# Minibinder changes against a plasmid pRiA4b Orf3-like domain-containing protein from Cryomorphaceae

Target sequence (possibly one domain of the protein): MSENIFHFRVLIDQTEEVFRDIQIKGSDSFDDLHQAIVEAFEFSGDEMASFYMSNEEWDKGEEITQMDMGGLGDEGIKTMKDTPLDEMVFEEGEKLLYLYDFMRMWIFFVELVGVSTAKEDQTYPLVVLTVGDAPAEHSKELVDSFPVDFDEDFEDPSEDEGFENIDDYDEII

Starting binder: DDETLNRRMKRFILRLAYYLREYPDDEVSDEAYEAVREVLRSEDPDDPRYKEGVAFAYALNQEFLDEYLERRGLRR

Here is the predicted structure of the unmutated complex.
Amino acid sequence: MSENIFHFRVLIDQTEEVFRDIQIKGSDSFDDLHQAIVEAFEFSGDEMASFYMSNEEWDKGEEITQMDMGGLGDEGIKTMKDTPLDEMVFEEGEKLLYLYDFMRMWIFFVELVGVSTAKEDQTYPLVVLTVGDAPAEHSKELVDSFPVDFDEDFEDPSEDEGFENIDDYDEII
Amino acid sequence: DDETLNRRMKRFILRLAYYLREYPDDEVSDEAYEAVREVLRSEDPDDPRYKEGVAFAYALNQEFLDEYLERRGLRR
Repeated sequence: MSENIFHFRVLIDQTEEVFRDIQIKGSDSFDDLHQAIVEAFEFSGDEMASFYMSNEEWDKGEEITQMDMGGLGDEGIKTMKDTPLDEMVFEEGEKLLYLYDFMRMWIFFVELVGVSTAKEDQTYPLVVLTVGDAPAEHSKELVDSFPVDFDEDFEDPSEDEGFENIDDYDEII
Repeated sequence: DDETLNRRMKRFILRLAYYLREYPDDEVSDEAYEAVREVLRSEDPDDPRYKEGVAFAYALNQEFLDEYLERRGLRR
């Protein structure tokens, strides 16, 4: 079998119809798909993300994480970097959920809509269809379970030295 | 990049800490709070306490996502 190209349709969950079709190697990882989605929707990529295996009803299934949590539970949790797409996705119609930003809950509906053979002169991943304008990443309000607006008053610890002062965290918790 | 992912997780954990300060949840155990503190203090992702805190953060995210999806009508 030569290199398979997975053709995903990625629809962002909002009122207007906005989606991108992405072609990616089946042998590429979930991390590669994550980066392709972020780029296709012009998001910064500065927030946590996860994939969930899904079904015809869009139920949330097995999570594929960015960070390794160690072997909690009976078997280890799969990570995006270590999991090839063709380990989990095989046939047209298979569905994934992609969550970007655990505070705002940007939900993407991801469906495998076709499988083809790689073209010799083509670099993958590749955006092959663009429908609608992507929303601005920070245009979505925090979900009701997070009533505090962290983005306006919250500074990134990697940019500031505030997290080096452990006493501040003790006062919060 | 592991360093970048650690920074993103700490950013999420700090947001959780602000949420817990504003909306104290008597159901959150002392062990869960200590796990959160260990993530904020630690620079060693191989530390078992750090990993426990990361696992706690993912578990909370699962609960929040389930609530969000239920409100959206995507889960019954």

All structures and binding effects described here, however plausible, were computed rather than measured.

## 1. Positions 22 and 33

The first design changed E to G at position 22 and Y to F at position 33, and predicted binding stayed about level. Binder position 22, in helix 1, had no stable target contact either way. In helix 2, F33 lay against target I173 as Y33 had, suggesting that this contact did not need the hydroxyl. The starting binder remained the baseline.

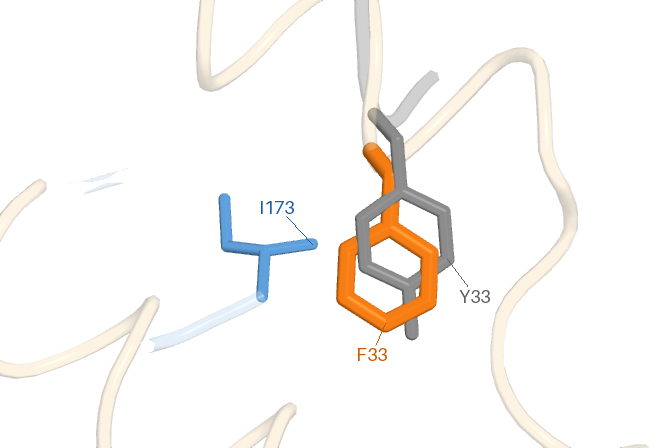
Y to F at position 33 beside target I173, with the old side chain gray, the new one orange and target residues blue. Each close-up shows one of several predicted models, with close polar atoms joined by dashes; a bond that most other predictions lack is treated as absent in the text.

## 2. Positions 5 and 61

With L to F at position 5 and N to G at position 61, predicted affinity came out far behind the baseline. Binder L5 had rested on target Q66 and M67, and binder N61 on target F102. The variant could not be placed reliably, so its contacts offered no explanation. Glycine can destabilize a helix, but neither change was tested alone.

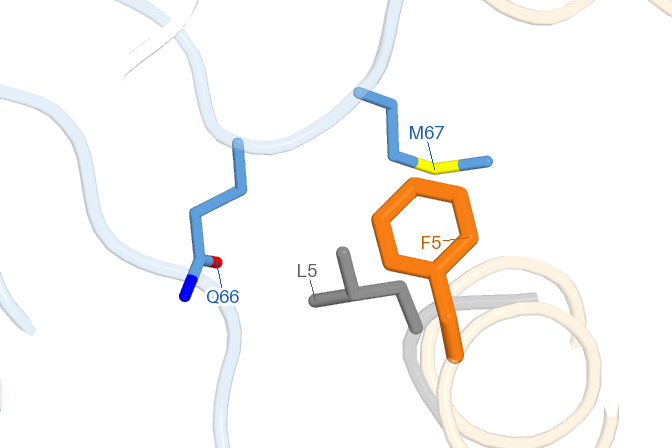
L to F at position 5 near target Q66 and M67, with the variant overlaid on the earlier pose.

## 3. Positions 58 and 65

The design with Y to S at position 58 and L to V at position 65 was predicted to bind less strongly. In helix 3, Y58 had covered target T65, M67, M69 and F102 and hydrogen-bonded to the target backbone, whereas S58 only grazed target E63 and M67. Binder V65 kept most of leucine's partners but traded target Y52 for F102, and the pose shifted. The smaller side chains probably filled this largely hydrophobic surface less well.

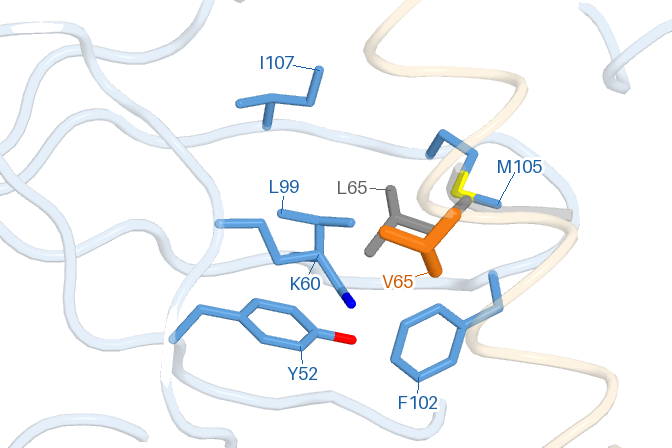
L to V at position 65 among target Y52, K60, L99, F102 and M105.

## 4. Positions 6 and 8

After N to R at position 6 and R to F at position 8, predicted affinity decreased. Binder position 6 lost only a faint contact with target M67. Binder R8 had hydrogen-bonded to the backbone of target G45 and lain along D46 and M48. F8, unable to donate that bond, settled on target M48 and F102. The pose shifted and binder M9 left target M48 and M67, suggesting that R8 had helped position helix 1.

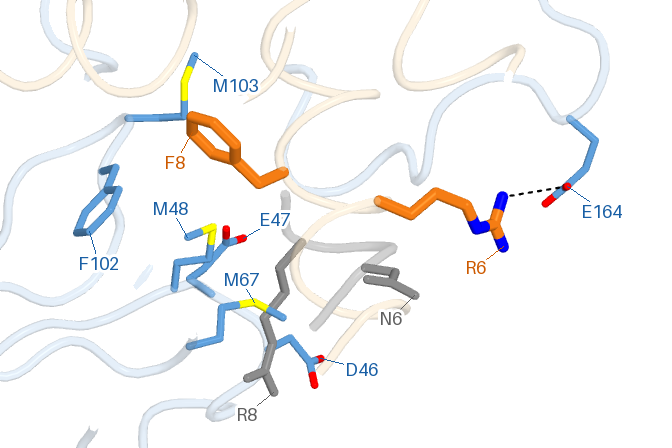
N to R at position 6 and R to F at position 8, near target D46, M48, M67 and F102.

## 5. Positions 29 and 56

Changing S to G at position 29 and F to Y at position 56 gave a predicted improvement. Neither the loop position 29 nor position 56 in helix 3 touched the target consistently, before or after. Elsewhere, binder R8 gained contact with target E47, and binder Y58 lost its bond to the backbone of target Q66. These differences did not clearly explain the gain. This design became the baseline.

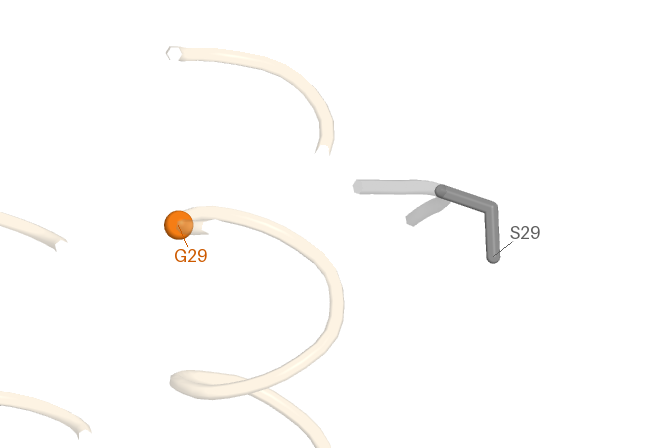
S to G at position 29, with the old binder overlaid on the new pose and no target residue close enough to draw.

## 6. Positions 19 and 52

After Y to F at position 19 and E to W at position 52, modelled binding moved sharply downward from the new baseline. Binder Y19 had sat against target S145 and F150, while binder E52 only brushed target L72. No dependable pose emerged, leaving it unclear whether the lost hydroxyl or the bulky tryptophan was responsible.

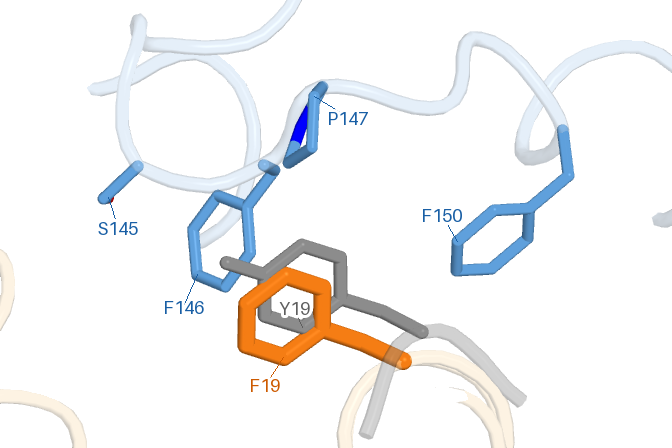
Y to F at position 19 near target S145, F146 and F150, with the variant overlaid on the earlier pose.

## 7. Positions 19 and 64

Given Y to F at position 19 and F to L at position 64, predicted binding dropped. Binder F19 contacted target F146 in place of S145 and F150. Binder F64 had lain against that same F146, which L64 scarcely reached. The aromatic-rich target loop may have suited the original pair of rings better, though the two effects could not be separated.

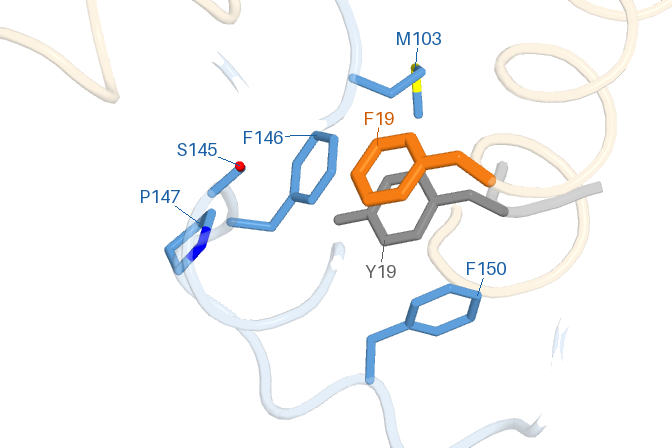
Y to F at position 19 beside target M103, S145, F146, P147 and F150.

## 8. Positions 50 and 55

With Y to F at position 50 and A to F at position 55, computed affinity finished well behind the baseline. Binder F50 kept tyrosine's contact with target M67, and F55 pressed on target M69 and L72, which alanine had only skimmed. However, binder Y58 lost its packing against target M67, and binder L65 lost target L99. The added bulk may have disturbed how helix 3 sat.

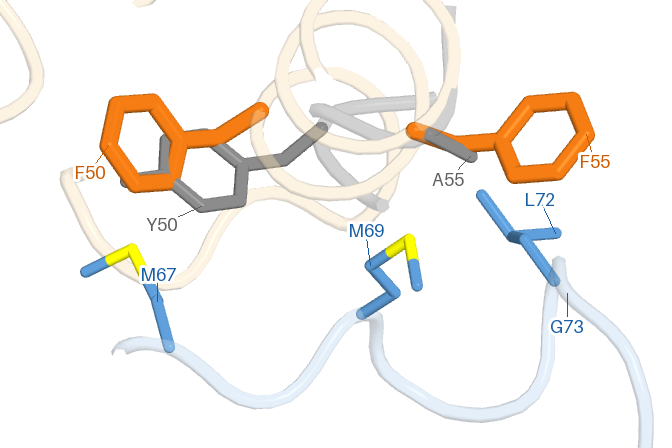
Y to F at position 50 and A to F at position 55, near target M67, M69 and L72.

## 9. Positions 68 and 72

The design with Y to F at position 68 and R to L at position 72 was expected to bind more weakly. Binder F68 stayed on target M105 and I107 but lost V143 and, lacking a hydroxyl, the hydrogen bond to target K140. Binder L72 could not replace arginine's salt bridge with target D13. Either polar loss near the end of helix 3 could have contributed.

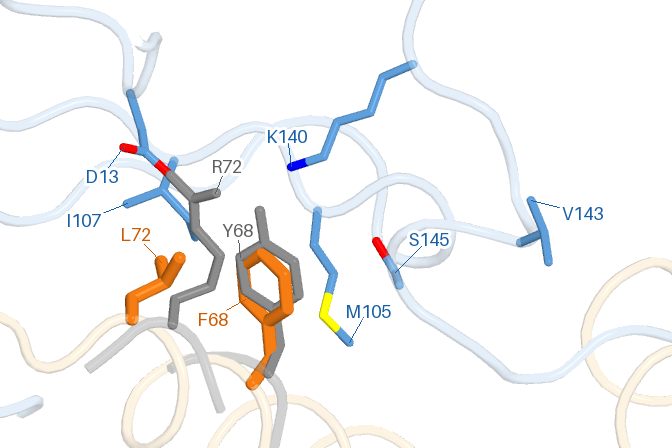
Y to F at position 68 and R to L at position 72, near target D13, M105, I107 and K140.

## 10. Positions 19 and 66

Following Y to M at position 19 and D to W at position 66, predicted affinity decreased greatly. Binder M19 lost target S145 but kept F150 and reached M103 and F146. Binder D66 had formed a salt bridge with target K60, whereas W66 merely leaned against it. Losing that charge pair was a plausible cause, although every design that replaced Y19 also fared poorly.

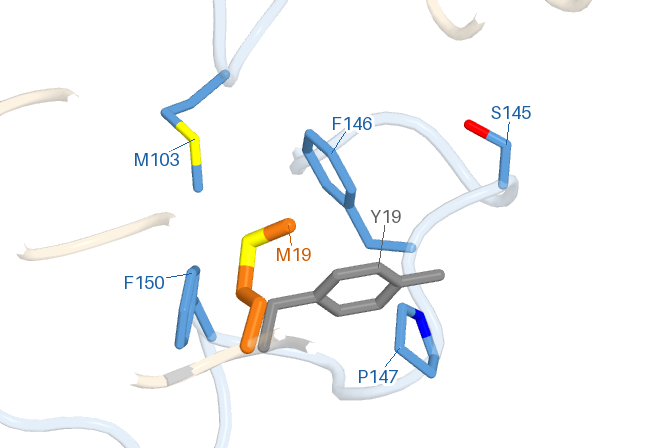
Y to M at position 19 among target M103, S145, F146 and F150.

## 11. Positions 69 and 72

Changing L to Y at position 69 and R to E at position 72 brought a predicted impairment. Binder Y69 kept leucine's contact with target I107 and added L97. Binder E72, now with the same charge as target D13, lost the salt bridge and found no lasting partner. Together with design 9, this suggested that a positive charge belonged opposite D13.

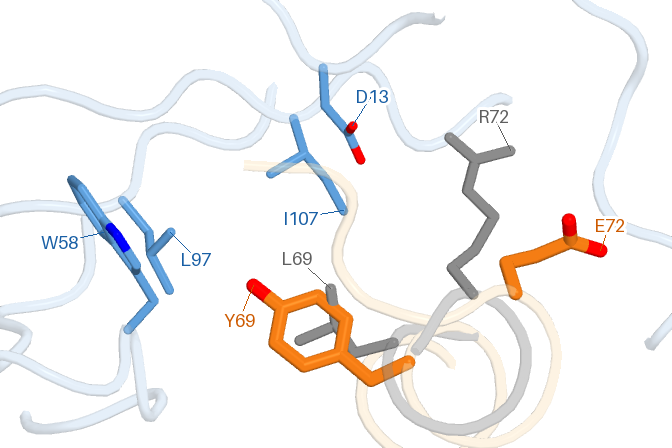
L to Y at position 69 and R to E at position 72, near target D13, L97 and I107.

## 12. Positions 49 and 63

After R to E at position 49 and E to A at position 63, modelled binding moved upward. Neither of these helix 3 positions held a steady target contact in either design, and binder L69 lost target I107, so the contacts did not account for the gain. Alanine's preference for helices may have helped. This design became the baseline, retaining G29 and Y56.

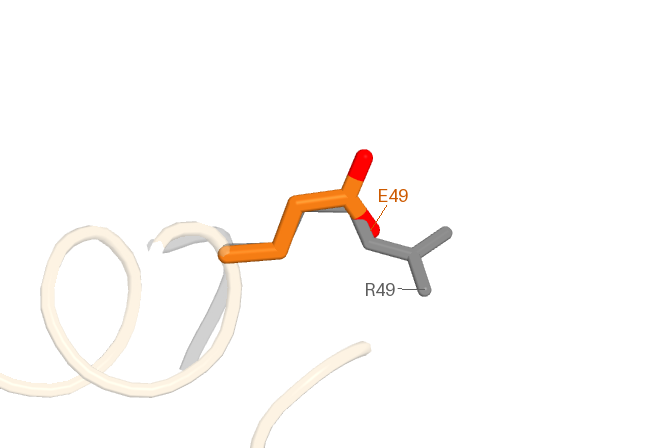
R to E at position 49, with no target residue close enough to draw.

## 13. Positions 8 and 15

Given R to P at position 8 and R to D at position 15, predicted binding fell steeply. Binder P8 still touched target D46, E47 and M48 but lost the hydrogen bond to G45. Binder R15 had formed salt bridges with target E47 and D156 and a hydrogen bond to S158. D15 lost all three and put a negative charge beside E47, and the pose shifted. Charge repulsion and proline's tendency to break helices may both have contributed.

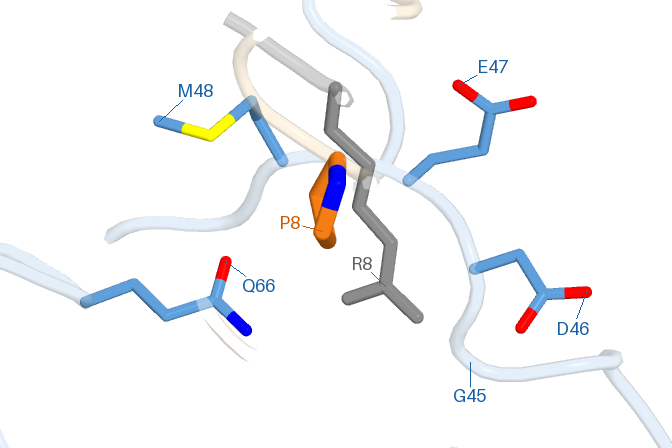
R to P at position 8 beside target G45, D46, E47 and M48.

## 14. Positions 5 and 15

With L to F at position 5 and R to D at position 15, predicted affinity came out far below the baseline. Binder F5 left target Q66 but lay against M48, M67 and M69 in a shifted pose. Binder D15 retained only target M103. A second large loss with D15 pointed to the value of arginine's salt bridges, although F5 had also accompanied a large loss in design 2.

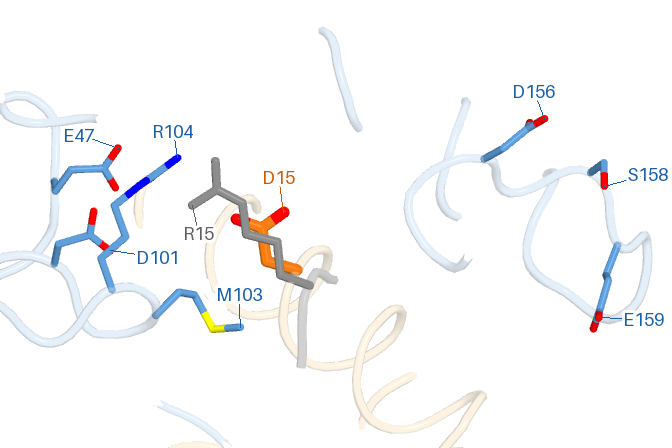
R to D at position 15 near target E47, M103, R104, D156 and S158.

## 15. Positions 41 and 50

The design with R to N at position 41 and Y to L at position 50 was predicted to bind much less strongly. In helix 2, R41 had lain against target I166 and paired with D170. The shorter, neutral N41 only grazed target N165, I166 and D167. Binder L50 gave up a marginal contact with target M67. The salt bridge was the more obvious loss, though design 8 had also done badly without Y50.

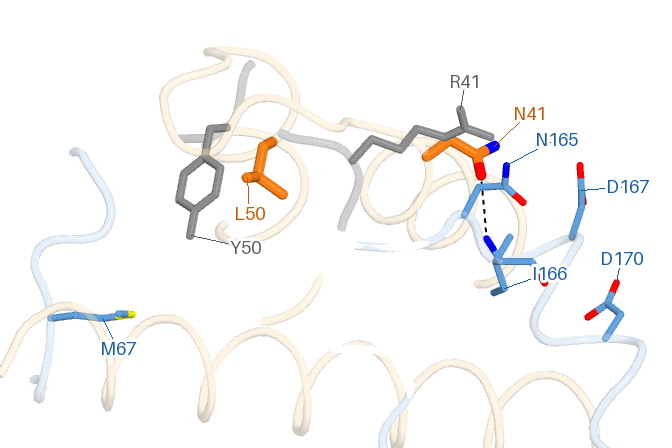
R to N at position 41 and Y to L at position 50, near target M67, I166 and D170.

## 16. Positions 8 and 41

After R to P at position 8 and R to E at position 41, computed affinity decreased markedly. Binder P8 again lacked the bond to target G45, and nearby binder L5 lost target Q66 and M67. Binder E41 made no stable contact, as might be expected of an acid replacing the partner of target D170.

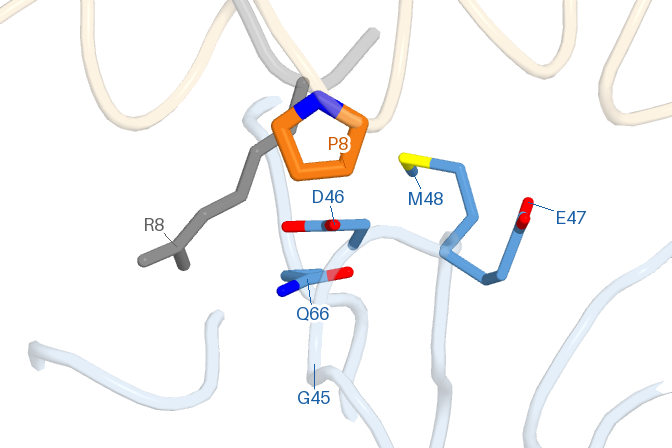
R to P at position 8 next to the target segment from G45 to M48.

## 17. Positions 64 and 65

Changing F to L at position 64 and L to V at position 65 produced a large predicted impairment. Binder position 64 exchanged a faint contact with target M105 for packing against F146. Binder V65 kept target K60 and M105 but lost Y52 and L99. The pose shifted, and binder N61 lost its hydrogen bond to target Y52. Valine's shorter reach and lower helix preference may have loosened this patch.

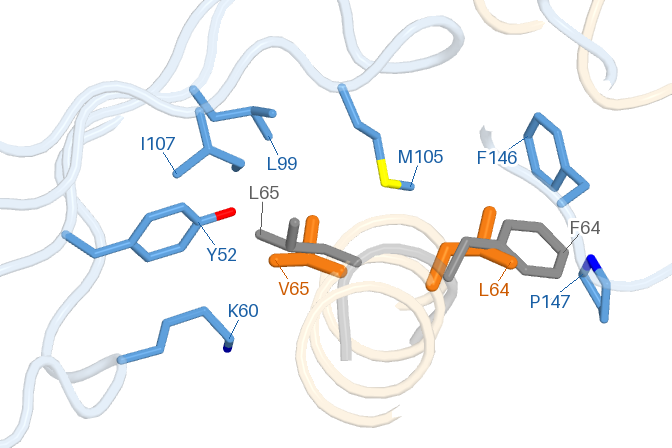
F to L at position 64 and L to V at position 65, near target Y52, K60, L99, M105 and F146.

## 18. Positions 8 and 65

After R to P at position 8 and L to V at position 65, modelled binding moved downward. Binder P8 lost target G45 and M48, and binder L5 again came away from target Q66 and M67 as the pose shifted. Binder V65 touched target K60, L99, F102 and M105 but missed Y52, as in both earlier valine designs, suggesting that leucine's extra length mattered.

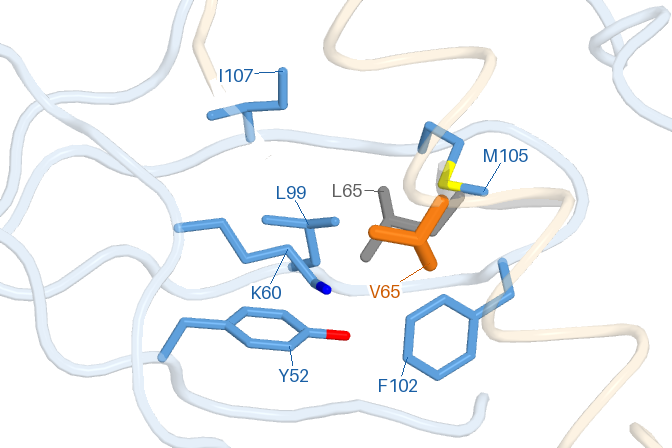
L to V at position 65 beside target Y52, K60, L99, F102 and M105.

## What the predictions favored

Design 12 was the best overall, with a confidently modelled interface and stronger predicted binding than the start. It carried S to G at position 29, R to E at position 49, F to Y at position 56 and E to A at position 63.

Final binder: DDETLNRRMKRFILRLAYYLREYPDDEVGDEAYEAVREVLRSEDPDDPEYKEGVAYAYALNQAFLDEYLERRGLRR

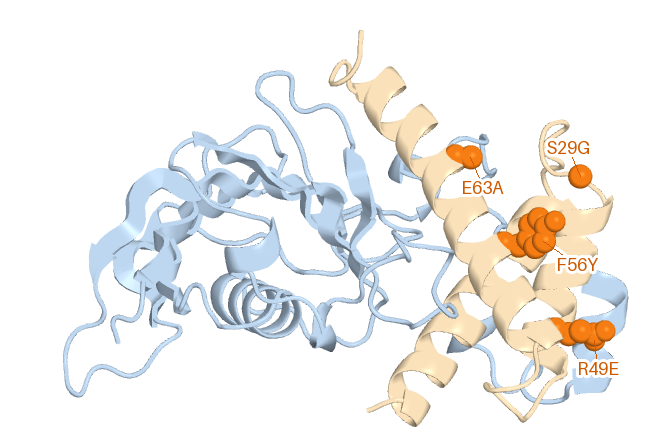
The final complex, with the target pale blue, the binder pale orange and the side chains that differ from the start as orange spheres.

Both gains came from positions without steady target contacts. Because changes always came in pairs, the preferences at individual positions remained inferences.

The predictions favored positive charge facing the target's acids: binder R15 opposite E47 and D156, R41 opposite D170, and R72 opposite D13. They also favored binder R8, bonded to the backbone of target G45, and acidic D66 opposite target K60.

On the hydrophobic surfaces, they favored keeping binder L5 and the large Y58 against target M67, L65 reaching target Y52, L99 and M105, and Y19 by target F146 and F150. Binder Y68 combined packing with a hydrogen bond to target K140. Binder F12 on target F102 and M103, and R11 paired with target E47, also contributed to the modelled interface but were never varied.

The changes to avoid, according to the predictions, were neutralizing or reversing the paired charges, placing proline at binder position 8, shrinking positions 58, 64 or 65, replacing the tyrosines at 19, 50 or 68, and adding aromatic bulk at 5, 52 or 55.